Scientist: The target is a nucleotidyltransferase domain-containing protein from Bacteroidia, and the starting design is a 63-residue minibinder.

Target: MNRQHINDLDNEIVKRLKPLKPLRIILFGSYAYGTPTDNSDIDICIVMEKVKSKIEEKRKARKLLKGLPIAKDILIPSKSEYDFYKDEFGSVYMDIDKKGKLLWSNT

Starting design: MLSREEKAERIRRAYRRHYEREARELERDMRRIPGITPEQIAADIEELKREVEEDLRAALARL

How does the binder sit?

Colleague: The structures and outcomes here are all computed predictions, with no binding measured. Two binder helices lie against the target. On the first, Tyr15 rests on target Ile70 and Ala71, His18 hydrogen-bonds to target Asp73, and Arg21 pairs with target Asp41 and Asp73. On the second, acidic residues face the target's Arg59, Arg62, Lys63, Lys66 and Lys72, while Ala58 and Ala59 lie against target Pro69.

Scientist: The opening round changes binder arginine 10 to aspartate. Does that make it a weaker binder?

Colleague: Not weaker; predicted stronger, in fact, so this becomes the parent sequence. Either residue, on the first helix, only grazes target Asn39, and binder His18 loses its hydrogen bond to target Asp73. The contacts don't explain the gain.

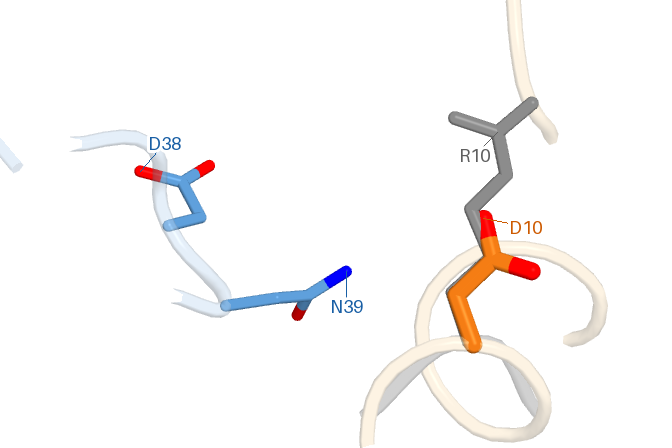
Arginine 10 to aspartate, with the old side chain gray, the new one orange, and target Asp38 and Asn39 blue. Each close-up shows one of several predicted models, with close polar atoms joined by dashes; a bond that most other predictions lack is treated as absent in the text.

Scientist: Is the binder improved by changing alanine 58 to glycine?

Colleague: It appears not; predicted binding worsens sharply. Ala58 rests on target Pro69, and with glycine no reliable pose emerges. Losing the methyl group may cost both that packing and some helix stability.

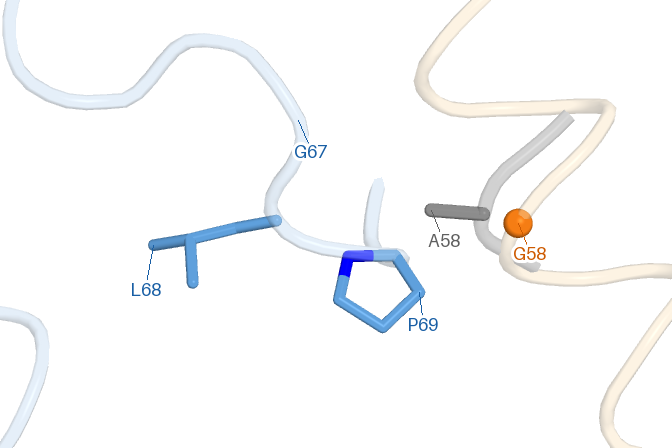
Alanine 58 to glycine, with target Gly67, Leu68 and Pro69.

Scientist: Tag the leucine 26 to glutamine variant: better, worse or tie.

Colleague: Worse in the prediction, by a lot. Leu26, on the first helix, only brushes target Ile55, yet the variant cannot be placed with confidence. Perhaps the leucine helps hold the binder's own helices together, which a polar side chain would do poorly.

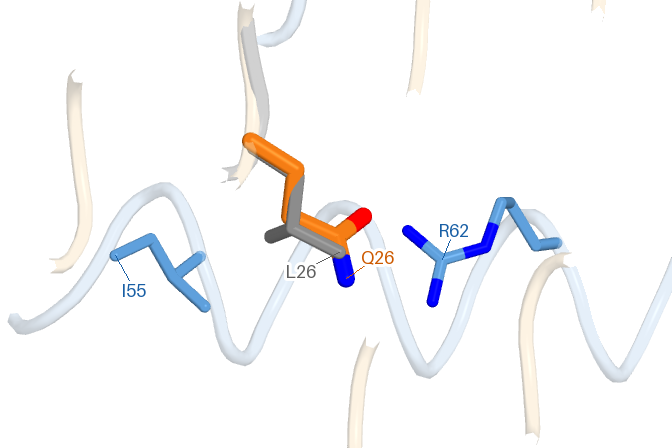
Leucine 26 to glutamine, laid onto the earlier design's pose, with target Ile55 and Arg62.

Scientist: Does glutamate 51 to leucine reduce how well the binder holds on?

Colleague: Yes, the modelled hold is reduced. Glu51, on the second helix, forms a salt bridge with target Arg62 and leans on target Lys66. Leucine lies against target Arg59 and Arg62 in a different pose. This basic patch probably prefers a negative partner.

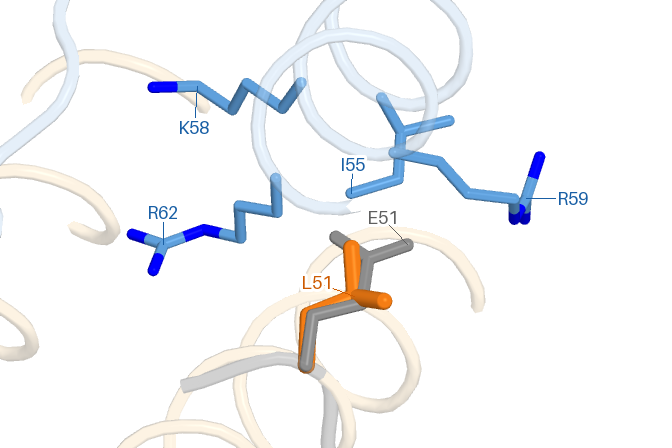
Glutamate 51 to leucine, the old binder laid onto the new pose, with target Ile55, Lys58, Arg59 and Arg62.

Scientist: Say what leucine 48 to phenylalanine does to the interaction.

Colleague: It is predicted to loosen it. Both side chains reach from the second helix to target Arg62, while binder His18 switches its hydrogen bond from target Asp41 to Asp73. The rigid ring may fit less well, but the contacts give no clear cause.

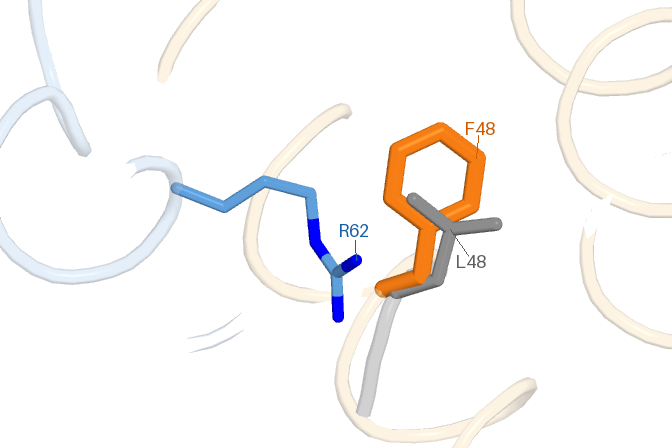
Leucine 48 to phenylalanine, with target Arg62.

Scientist: Might aspartate 55 to arginine make this a weaker binder?

Colleague: Yes, a far weaker one, as computed. Asp55, on the second helix, hydrogen-bonds to the backbone of target Gly67 and pairs with target Lys72. With arginine the pose changes, and the side chain lands on target Tyr85 and Val92. Reversing the charge beside a lysine likely removes an anchor.

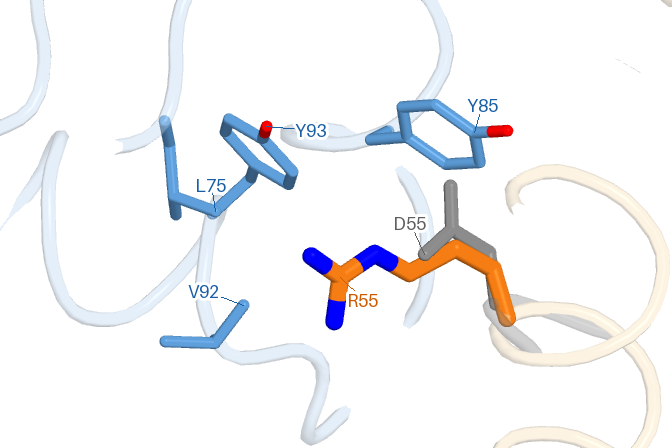
Aspartate 55 to arginine, the old binder laid onto the new pose, with target Leu75, Tyr85, Val92 and Tyr93.

Scientist: Is the binder improved by alanine 59 to leucine?

Colleague: It appears not; expected binding falls steeply. Ala59 sits against target Pro69, and leucine leaves the binder without a dependable pose. There may be no room for a larger side chain.

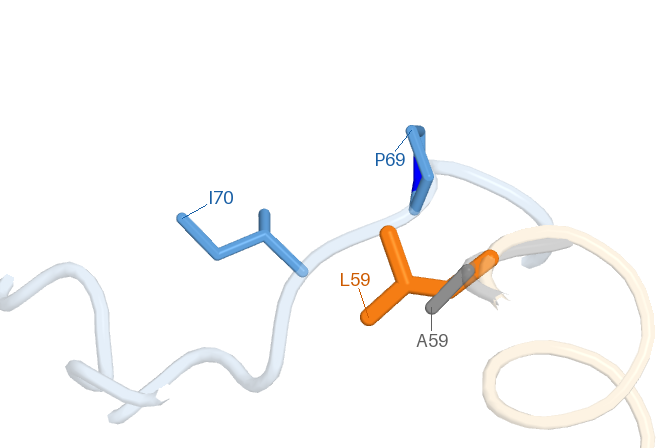
Alanine 59 to leucine, laid onto the earlier design's pose, with target Pro69 and Ile70.

Scientist: Better, worse or tie for aspartate 10 to threonine?

Colleague: A predicted tie, so the parent sequence keeps Asp10. Threonine skims target Asn39 just as aspartate does. That suggests the earlier gain owes more to removing arginine than to adding a negative charge.

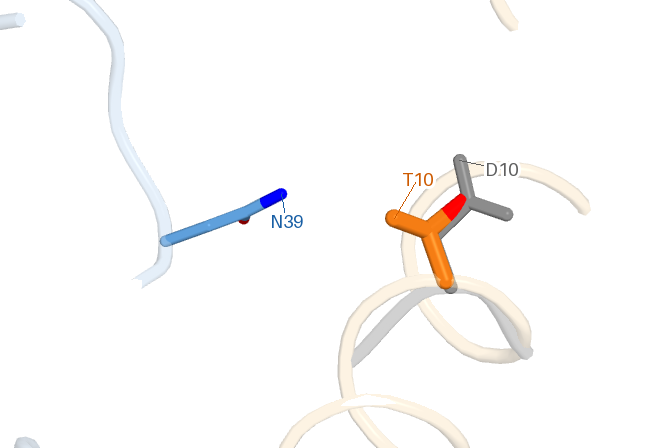
Aspartate 10 to threonine, with target Asn39.

Scientist: Does tyrosine 15 to phenylalanine reduce the binder's hold?

Colleague: No, the predicted hold becomes firmer, and Phe15 joins the parent sequence. The ring stays on target Ile70 and Ala71 but loses the hydroxyl's hydrogen bonds to their backbone. Those bonds may not repay the cost of taking the hydroxyl out of water. Binder His18 also shifts from target Asp41 to Asp73, though it does that in the poorer Phe48 variant too.

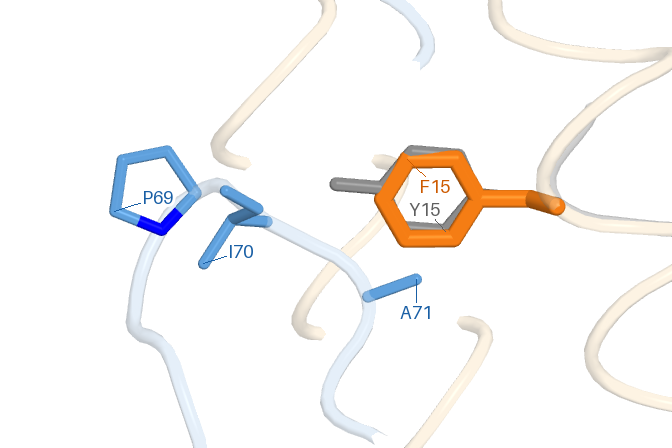
Tyrosine 15 to phenylalanine, with target Pro69, Ile70 and Ala71.

Scientist: What does glutamate 47 to tyrosine do to the interaction?

Colleague: It greatly loosens the modelled interaction. In the parent sequence, Glu47 on the second helix makes only glancing contact with target Arg59, Arg62 and Lys63. Tyrosine finds no lasting partner, although binder Glu51 gains packing against target Arg62. The acid may matter through charge attraction, which needs no close contact.

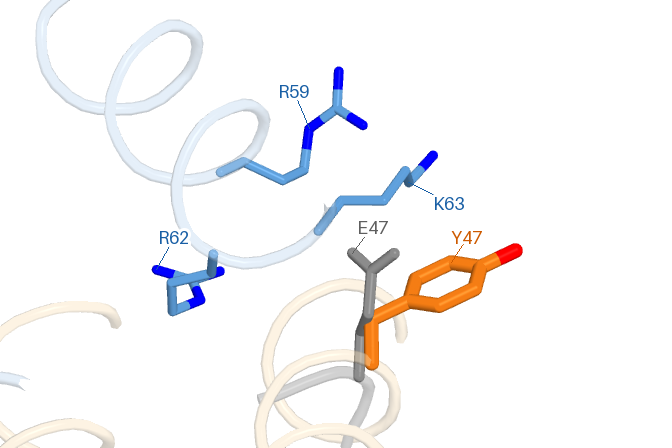
Glutamate 47 to tyrosine, with target Arg59, Arg62 and Lys63.

Scientist: This round changes glutamate 22 to alanine. Is the binder weaker?

Colleague: Not weaker, just equivalent in the prediction, so Glu22 stays. From the first helix it pairs with target Lys58 but also sits near the like charge of target Asp73. Alanine does neither, so the lost attraction and the relieved repulsion may cancel.

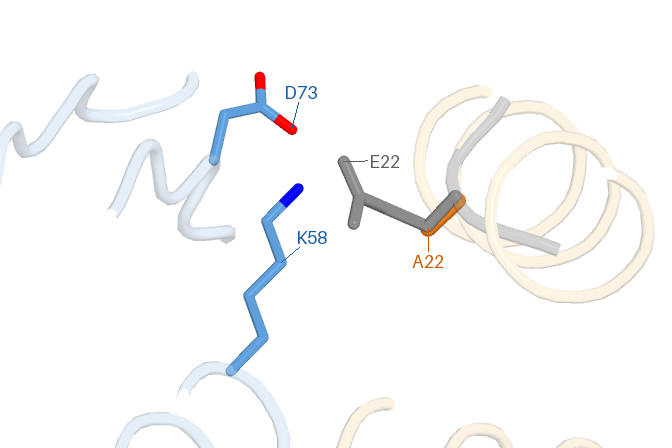
Glutamate 22 to alanine, with target Lys58 and Asp73.

Scientist: Is the binder improved by histidine 18 to isoleucine?

Colleague: It appears not; computed binding is much worse. His18 touches target Ala71 and hydrogen-bonds to target Asp73. Isoleucine lies against target Asp41, Ala71 and Lys72, but cannot make that bond. Contacts shift along the first helix: among others, binder Arg17 replaces Arg21 as the partner of target Asp41, and binder Ala14 leaves target Asn39. A nonpolar group probably suits these acidic neighbours poorly.

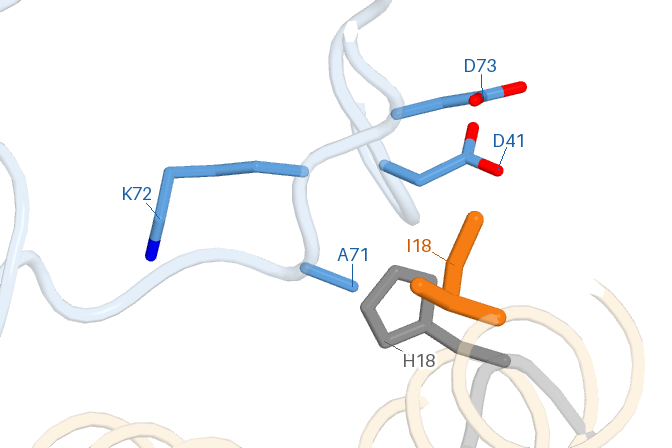
Histidine 18 to isoleucine, with target Asp41, Ala71, Lys72 and Asp73.

Scientist: Tag glutamate 51 to glutamine as better, worse or tie.

Colleague: Worse, by prediction. Glutamine still touches target Lys66 and lies against target Arg62, but the salt bridge to that arginine becomes a hydrogen bond. Since the shape hardly changes, this points to the missing charge, as leucine does.

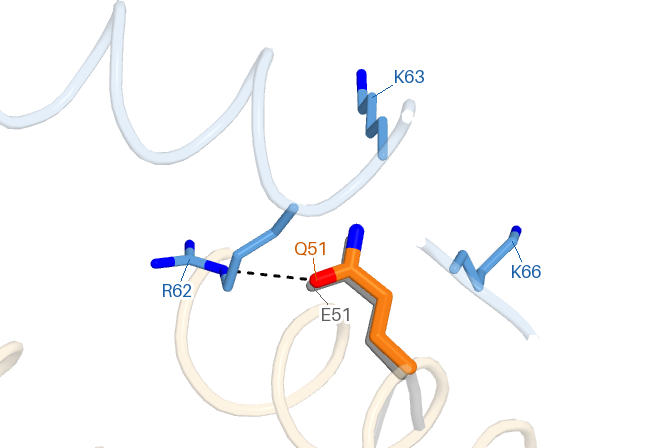
Glutamate 51 to glutamine, with target Arg62, Lys63 and Lys66.

Scientist: Does alanine 58 to leucine reduce the hold on the target?

Colleague: Yes, the expected hold is greatly reduced. Leucine reaches target Gly67 as well as Pro69, and binder Glu51 gains a salt bridge to target Lys63. However, binder Glu51 and Glu54 lose their packing against target Lys66, and Glu54 also leaves target Gly67. The bulk may push the helix away. With glycine also faring badly, alanine seems the best-fitting size.

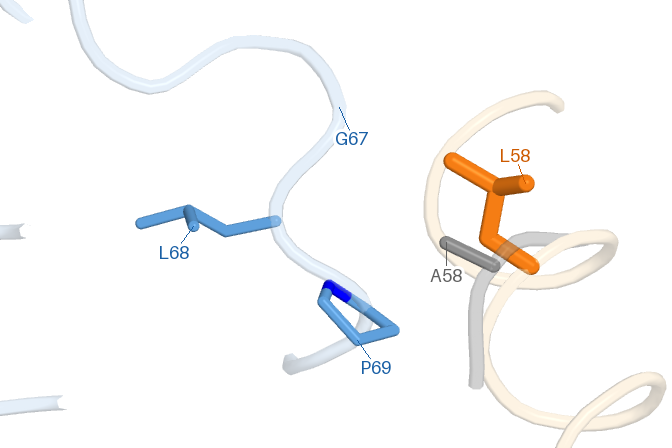
Alanine 58 to leucine, with target Gly67, Leu68 and Pro69.

Scientist: Say what phenylalanine 15 to aspartate does to the interaction.

Colleague: It is predicted to loosen it severely, leaving no trustworthy pose. The ring covers target Ile70 and Ala71, and a small charged group presumably cannot replace it on that nonpolar surface.

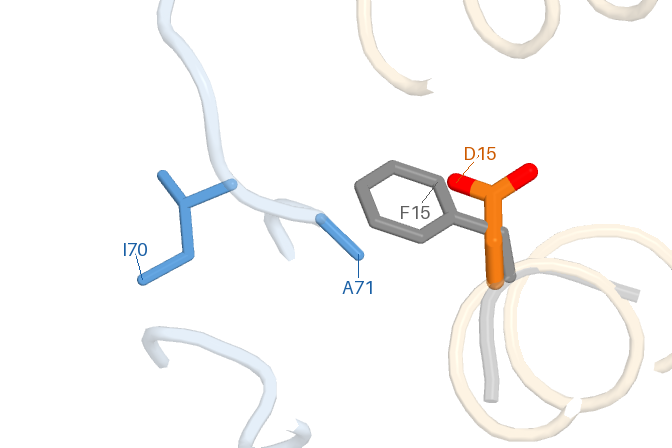
Phenylalanine 15 to aspartate, laid onto the earlier design's pose, with target Ile70 and Ala71.

Scientist: Might glutamate 51 to aspartate make the binder weaker?

Colleague: Not weaker; modelled as stronger, in fact, and the change enters the parent sequence. Where glutamate forms a salt bridge only with target Arg62, aspartate packs and pairs with target Arg62, Lys63 and Lys66. Binder Glu47 gains a salt bridge to target Arg62, and the binder's own Arg62 gains a hydrogen bond to the backbone of target Pro69. The shorter side chain seems to place the same charge better.

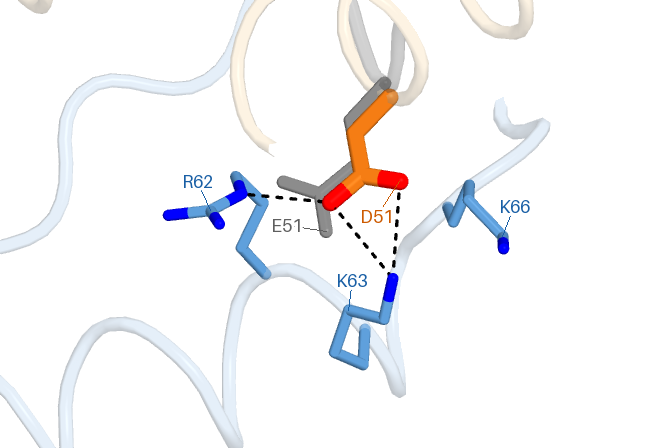
Glutamate 51 to aspartate, with target Arg62, Lys63 and Lys66.

Scientist: Which design comes out best overall?

Colleague: The one combining arginine 10 to aspartate, tyrosine 15 to phenylalanine and glutamate 51 to aspartate. It is predicted to be far better than the start, with a confidently modelled interface.

Final design: MLSREEKAEDIRRAFRRHYEREARELERDMRRIPGITPEQIAADIEELKRDVEEDLRAALARL

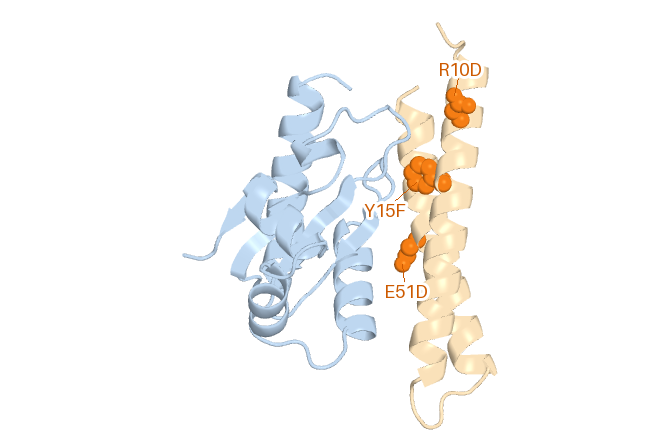
The whole final complex, with the target pale blue, the binder pale orange and the side chains that differ from the start as orange spheres.

Scientist: What does this target want from a binder?

Colleague: The predictions favor acidic side chains facing its basic surface: binder Glu47 and Asp51 toward the target's stretch from Arg59 to Lys66, and binder Asp55 toward target Lys72 and the Gly67 backbone. They favor alanines at binder positions 58 and 59, against target Pro69. On the first helix, they favor a nonpolar ring at 15 over target Ile70 and Ala71, and a hydrogen-bonding histidine at 18 beside target Asp73. The binder's Leu26 and Leu48 are best kept, while position 22 tolerates alanine and position 10 takes aspartate or threonine.

The changes they disfavor in the binder are removing the charge at 47 or 51, reversing it at 55, adding bulk at 48, 58 or 59, and placing glycine at 58, arginine at 10, aspartate at 15, isoleucine at 18 or glutamine at 26.